Scientist: The target is a thiol-disulfide isomerase, or thioredoxin, from Halobacteria: MTGVRRRELLGAVAAATTVATAGCNSLGRTLTGDDGDDPESVTVETIDASGSRAGSTVVPEPGRVTFVEFFATTCPICASQMSVVGDAYRQTGEDVQFLSVTSEPVGLTVSREDVAAWWDDHDGGWPVGVDDGVALARKYGATSIPTAVVVAPDGTVAWSHTGRTTASRIVAEIRAAGGDSTP

The starting minibinder is: DEDEKMLNTMEFYYNNARRSKRRLEAGYDEDDYEDYKYYRRDLRAMIRYAKRNDRRLLRRYLRRIRRLQ

Predicted starting complex, target first:
């Protein structure tokens, strides 16, 4: 595995691991009772910014394909990927849950207003939220930024990628997670 | 609650900063370097906040990371 970026390896391993562990872990948790340590969904607070209205949303929303981009306002690679993610958004149907989240400690190192200004400065045009307490990042192992995650309607991780990518790759992974499973 | 969320965030940043630094010791990687800078900067800010405003949070953080070492 020397020479392979950890982010790319984690993406492939995460997909395979999700398939391998689903049956065994589900049974164990059911038998051991209340284990609430890995919730199926996380509530994310969205902020008022260009293309984003303040509110509360559940991620992943069951029954939808979900795309999440993890970013930080201090991350130069995240800034350069904004046009890529925006291009993917424009090619994505309304039936897909599509958002970006920051795990930055908003209210301490950066204000909501600072995030909104950064969003506007980098041509943000889709929902953006705060991953408070790093709950969503911990759920998906988004330990490096930027990280893109596609979640299938059943809640399994279909694709995860850290670093630079392309709009066509994002769109392809979103479509594969949802479009191929429609009868 | 709010203190537990902040403590979880501080621990997450600590673990990721440590992991990124360890990977850099095995060989320079630009993404690992940016990760290390990102996590360390925000962790330092959270520690500074705790020092000034919430000494109990700081003690809980220090206790938790001692167990991770």
């Amino acid at each position: 595995m020397t020479g392979v970026r950890r982010r790319e390896l984690l993406g492939a391993v995460a997909a395979a691991t999700t398939v391998a562990t689903a049956g065994c872990n589900s049974l164990g948790r059911t038998l051991t009772g209340d284990d609430g340590d890995d919730p199926e969904s996380v509530t994310v607070e969205t902020i008022d910014a260009s293309g984003s209205r303040a509110g509360s949303t559940v991620v992943p929303e069951p029954g939808r394909v979900t795309f999440v981009e993890f970013f930080a306002t201090t991350c130069p690679i995240c800034a350069s990927q904004m046009s890529v993610v925006g291009d993917a958004y424009r090619q994505t149907g309304e039936d897909v849950q599509f958002l970006s989240v920051t795990s930055e400690p908003v209210g301490l190192t950066v204000s909501r207003e600072d995030v909104a200004a950064w969003w506007d400065d980098h041509d943000g045009g889709w929902p953006v939220g705060v991953d408070d307490g790093v709950a969503l990042a911990r759920k998906y192992g988004a330990t490096s930024i930027p990280t893109a995650v596609v979640v299938a309607p059943d809640g399994t991780v279909a694709w995860s990628h850290t670093g630079r990518t392309t709009a066509s790759r994002i769109v392809a992974e979103i479509r594969a997670a949802g479009g191929d499973s429609t009868p | 609650d709010e203190d537990e969320k902040m403590l979880n965030t501080m621990e997450f940043y600590y673990n990721n900063a440590r992991r990124s630094k360890r990977r850099l010791e095995a060989g320079y990687d630009e993404d690992d370097y940016e990760d290390y800078k990102y996590y360390r900067r925000d962790l330092r800010a959270m520690i500074r906040y705790a020092k000034r405003n919430d000494r109990r949070l700081l003690r809980r953080y220090l206790r938790r990371i001692r167990r991770l070492q």

Colleague: All structures and binding outcomes here are computed predictions, not measurements.

Scientist: The binder's Tyr38, in helix 2, rests against target Ala72 and Ile145. Is predicted binding gained or reduced with Y38E?

Colleague: Reduced. Glu38 touches target Thr74 instead, and the binder shifts, losing the hydrogen bond from its Tyr13 to the backbone of target Ser103. A charged side chain probably cannot replace the ring against those two nonpolar residues.

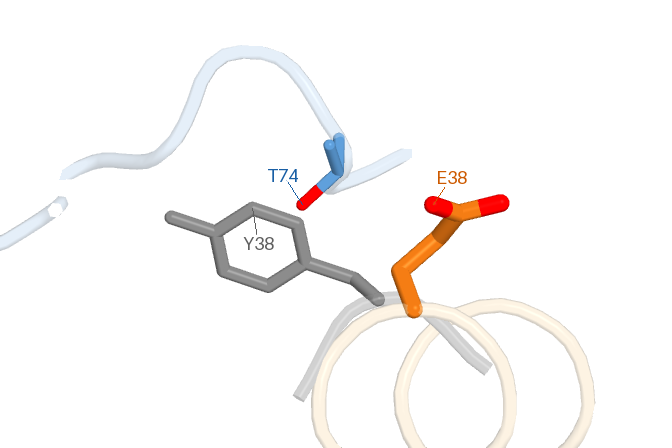
Y38E near target Thr74, with the old binder laid onto the new pose, the old side chain gray, the new one orange and the target blue. The close-ups each come from a single predicted structure, whose polar contacts are dashed; the text goes by what most predictions agree on, which may be fewer bonds.

Scientist: Which way does the modelled affinity move if that same tyrosine becomes lysine, Y38K?

Colleague: Sharply downward. Lys38 also trades target Ala72 and Ile145 for Thr74, and the binder again shifts. Since both charges do harm, losing the ring is the likely common cause. The contacts don't show why lysine costs more.

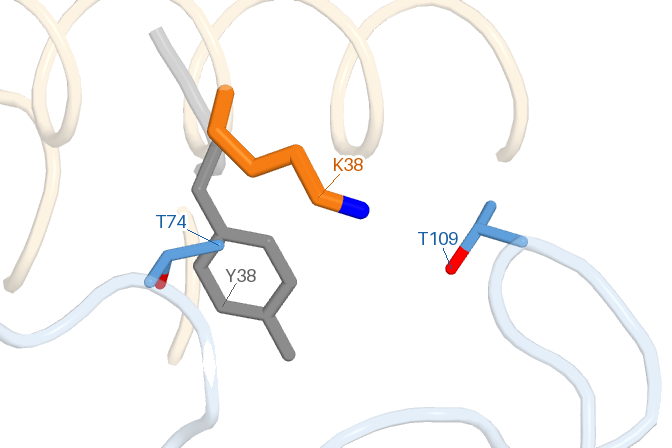
Y38K near target Thr74 and Thr109, with the old binder laid onto the new pose.

Scientist: Next door, binder Tyr39 lies against target Thr143 and hydrogen-bonds to its backbone. Is predicted binding increased, decreased or unchanged with Y39G?

Colleague: About unchanged, so the swap is not kept. Gly39 has no lasting contact with the target. The binder repositions and its Phe12 reaches Thr143, which may offset the loss.

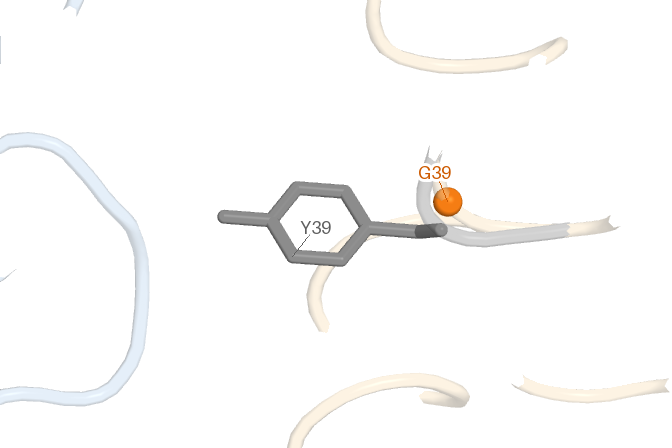
Y39G, with the old binder laid onto the new pose and no target residue near enough to draw.

Scientist: In helix 1, binder Arg19 also hydrogen-bonds to target Thr143. Is the R19L mutant predicted to bind more strongly or more weakly than the best design so far?

Colleague: Neither; it is roughly equivalent. Leucine's side chain cannot make that bond and finds no regular partner. Meanwhile, binder Phe12 gains contact with target Ala137 and Thr143, and binder Asp42 hydrogen-bonds to target Thr109, perhaps compensating.

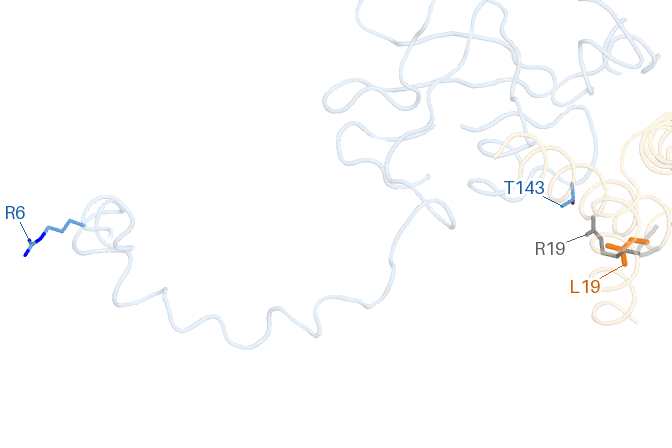
R19L beside target Arg6 and Thr143.

Scientist: Back to binder Tyr38, against target Ala72 and Ile145. Would you call Y38V affinity-enhancing, affinity-reducing or neutral?

Colleague: Affinity-reducing, by prediction. Val38 meets only target Thr74, and the pose changes. Valine is nonpolar but short, so hydrophobicity alone seems insufficient. All three replacements suggest that this site needs the reach and broad face of the ring.

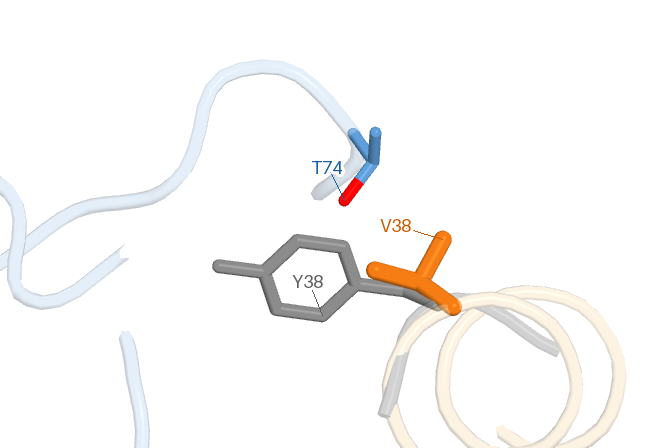
Y38V near target Thr74, with the old binder laid onto the new pose.

Scientist: Binder Leu24, in helix 1, has no consistent contact with the target. Does L24R gain or lose binding?

Colleague: It is predicted to lose binding. Arg24 doesn't engage the target either, though binder Asp31 loses its salt bridge to target Arg7 and touches Ile77. The effect may be indirect, as the contacts at position 24 don't explain it.

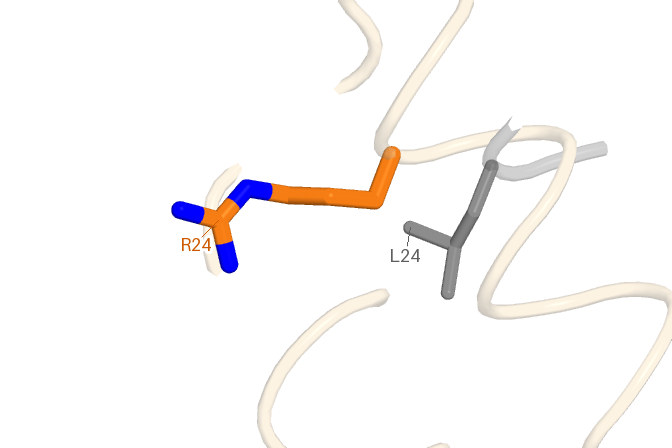
L24R, with no target residue near enough to draw.

Scientist: Binder Met46, in helix 2, lies across target Pro105 and Leu108. Where does M46G take the computed affinity?

Colleague: Downward. Gly46 only grazes Leu108. Methionine's long, flexible side chain probably suits this nonpolar loop surface, which glycine cannot cover. Glycine may also loosen the helix.

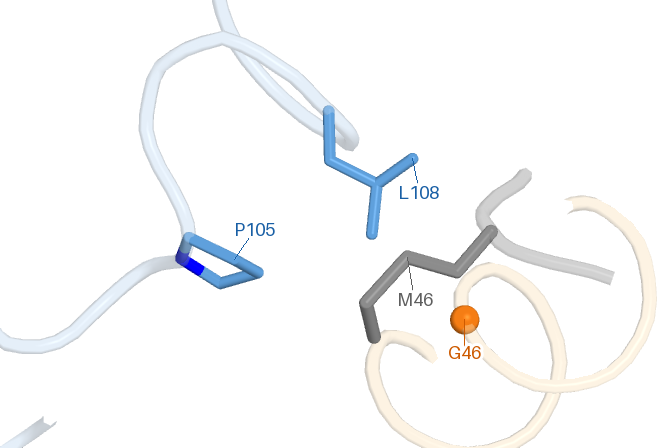
M46G beside target Pro105 and Leu108.

Scientist: How would you classify Y39N, which replaces the binder tyrosine bonded to the backbone of target Thr143?

Colleague: Predicted binding is essentially unchanged. Asn39 keeps no stable contact, while binder Phe12 picks up target Ala137 and Thr143. As with glycine, the tyrosine's bond appears dispensable in the starting design, which is still the best design so far.

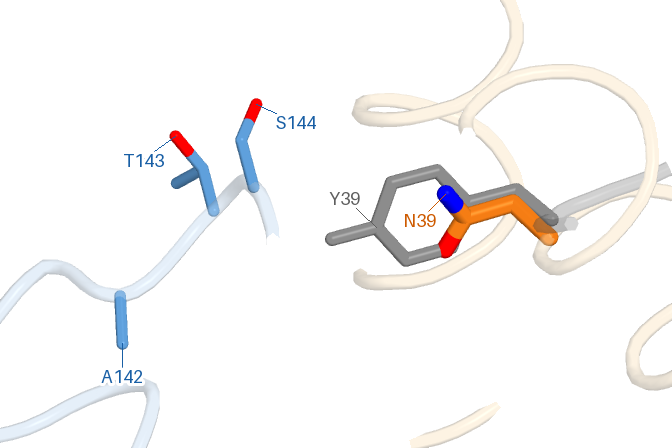
Y39N beside target Ala142, Thr143 and Ser144.

Scientist: Binder Ser20, in helix 1, has no regular partner on the target. Does S20F make a stronger binder or a weaker one?

Colleague: A far stronger one in the prediction, and it becomes the best design so far. Phe20 brushes target Arg6, Thr143 and Ser144, and binder Phe12 adds contact with Thr143. The ring may fill space beside that loop or steady the helix, though such light contacts don't fully explain so large a gain.

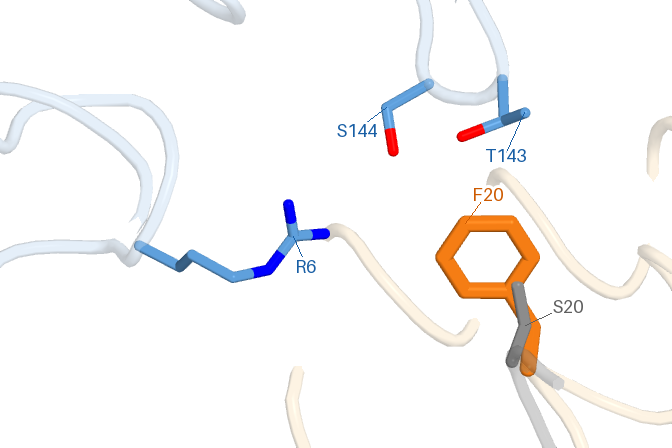
S20F beside target Arg6, Thr143 and Ser144.

Scientist: With S20F carried forward, binder Asp42 in helix 2 touches target Pro105 and Thr109, close to the like charge of Glu104. Which category does D42M fall into?

Colleague: Affinity-neutral, as modelled, so Asp42 stays. Met42 rests against target Glu104 and Pro105, and binder Ala45 now meets target Thr109. Removing the negative charge might have helped, but any repulsion seems to be mild, or its relief is offset elsewhere.

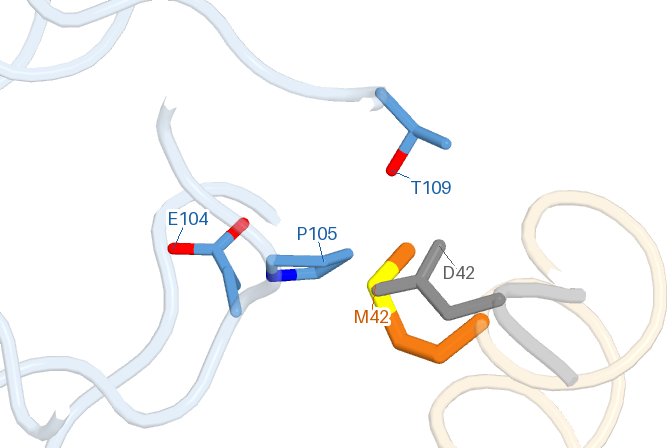
D42M beside target Glu104, Pro105 and Thr109.

Scientist: Binder Phe12, in helix 1, nestles among target Val134, Ala137, Arg138 and Thr143. Is binding gained or reduced with F12D?

Colleague: Predicted binding is greatly reduced. The mutant cannot be placed reliably on the target, so there are no new contacts to describe. Aspartate probably fails because it puts a small, charged group where a large ring covers a mostly nonpolar patch.

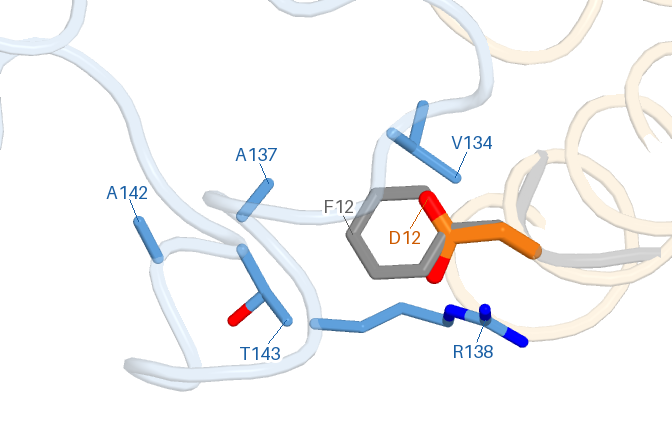
F12D laid onto the earlier design's pose, beside target Val134, Ala137, Arg138, Ala142 and Thr143.

Scientist: Binder Tyr39 still leans on target Thr143 and bonds to its backbone. Which way does the expected affinity move with Y39H?

Colleague: Downward. His39 hardly reaches Thr143, and binder Asp31 and Asp35 lose contacts with target Arg7. Glycine and asparagine gave up the tyrosine's bond at little cost, so that loss alone is an unlikely explanation. Those mutants lacked Phe20, however, and the tyrosine may matter more with it present.

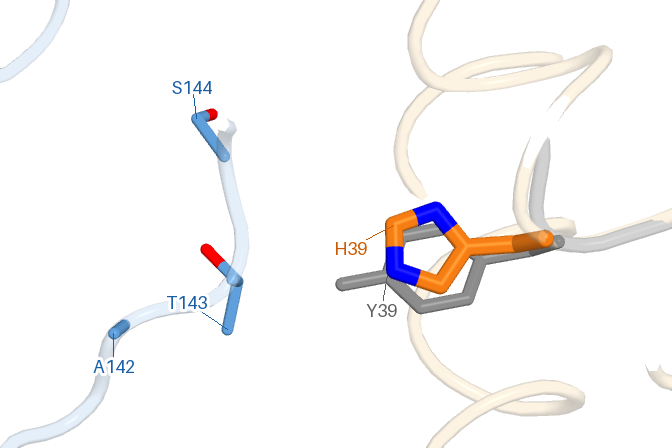
Y39H beside target Ala142, Thr143 and Ser144.

Scientist: Asp29, in a binder loop, just skims target Arg6. Is binding increased, decreased or unchanged with D29E?

Colleague: About unchanged in the prediction, and the swap is not kept. Glu29 skims target Val4 instead. Keeping the charge and exchanging one marginal contact for another probably changes little.

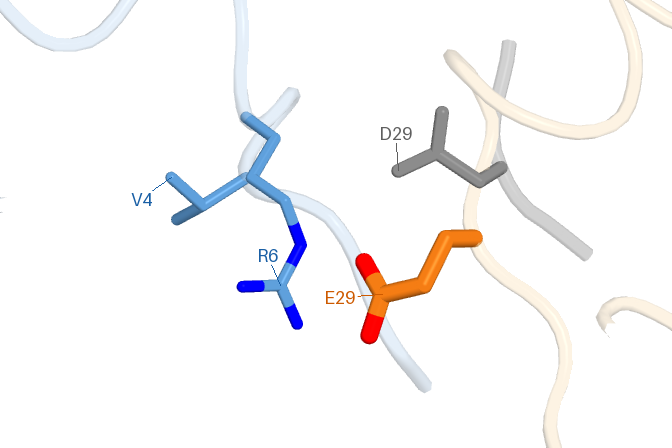
D29E beside target Val4 and Arg6.

Scientist: Returning to binder Phe12, against target Val134, Ala137, Arg138 and Thr143, is F12M a stronger or weaker binder than the best design so far?

Colleague: A far weaker one, as computed. Met12 keeps Val134 and Ala137 but not Arg138 or Thr143, and the binder loses contacts with target Arg7. Taken with aspartate, this suggests that the patch needs a broad, flat ring, which even a nonpolar chain cannot match.

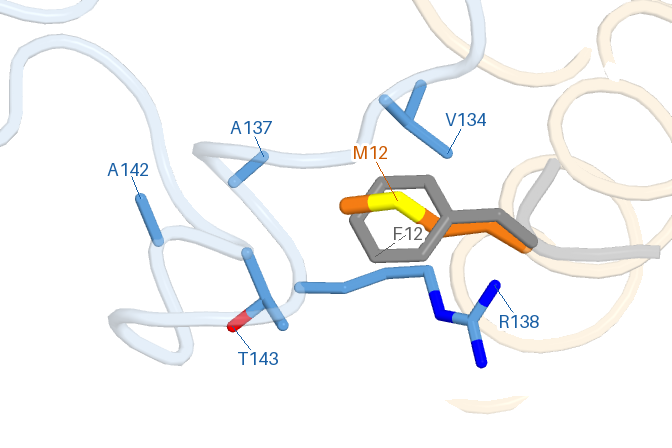
F12M beside target Val134, Ala137, Arg138, Ala142 and Thr143.

Scientist: Binder Asp35, in helix 2, forms salt bridges with target Arg6 and Arg7, and touches and hydrogen-bonds to Ser144. How would you categorise D35N?

Colleague: Affinity-enhancing, by prediction, so it joins S20F in the best design so far. Asn35 gives up the salt bridges and the bond to Ser144, but stays against that serine and hydrogen-bonds to the backbone of target Ile145. The binder shifts, settling its Phe20 on target Ser144 and its Asp31 on target Ile77. A neutral amide can donate as well as accept hydrogen bonds, which may suit this loop's backbone better than a carboxylate does.

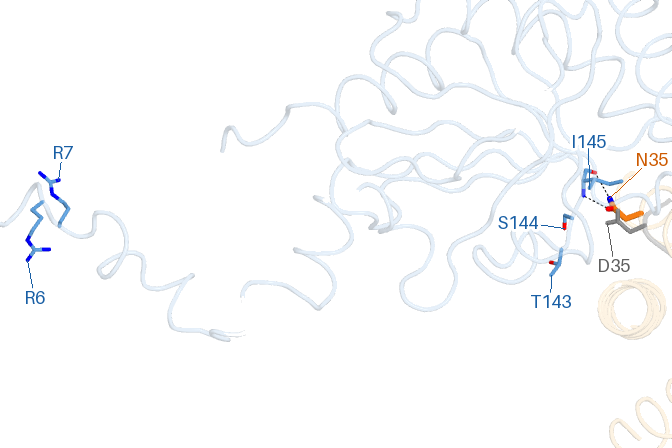
D35N beside target Arg6, Arg7, Thr143, Ser144 and Ile145.

Scientist: Binder Tyr13, in helix 1, hydrogen-bonds to the backbone of target Ser103. Is binding gained or reduced with Y13F?

Colleague: Predicted binding is gained, and the swap is kept. Without the hydroxyl, Phe13 loses that bond and lightly touches target Ser103, Pro105 and Val134. The pose adjusts, and binder Arg19 bonds to target Thr143 while binder Tyr38 bonds to the backbone of target Glu104. Freeing the ring may let the binder settle better in these partly nonpolar surroundings.

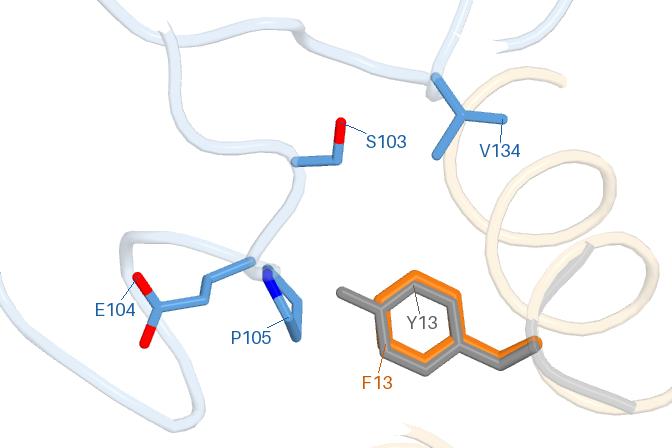
Y13F beside target Ser103, Glu104, Pro105 and Val134.

Scientist: Which design is best overall?

Colleague: The one carrying S20F, D35N and Y13F. It is predicted to bind far better than the start, with a confidently modelled interface. Its sequence is: DEDEKMLNTMEFFYNNARRFKRRLEAGYDEDDYENYKYYRRDLRAMIRYAKRNDRRLLRRYLRRIRRLQ

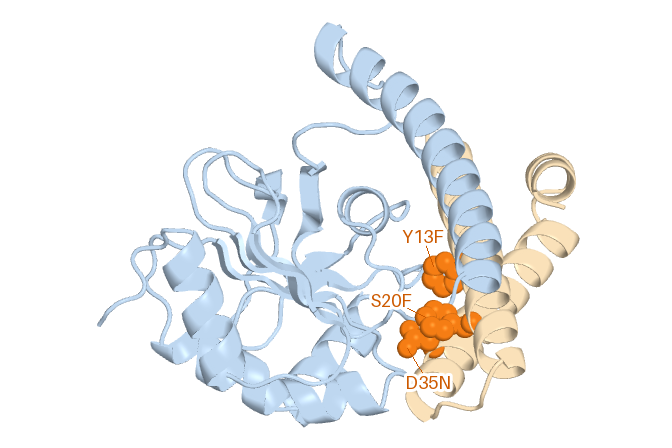
The final complex, with the target pale blue, the binder pale orange, and the side chains from Y13F, S20F and D35N as orange spheres.

Scientist: So what does this target want from a binder?

Colleague: The predictions favor aromatic rings at binder position 12, over target Val134, Ala137, Arg138 and Thr143; at 38, against target Ala72 and Ile145; and at 20, beside target Thr143 and Ser144. They also favor a long nonpolar side chain at 46 for target Pro105 and Leu108, a neutral amide at 35 for the backbone of target Ile145, and phenylalanine over tyrosine at 13.

Binder positions 19, 29 and 42 tolerate the swaps tried, while tyrosine is the safer choice at 39. The predictions argue against replacing the rings at 12 or 38 with charged or aliphatic side chains, and against glycine at 46, histidine at 39 and arginine at 24.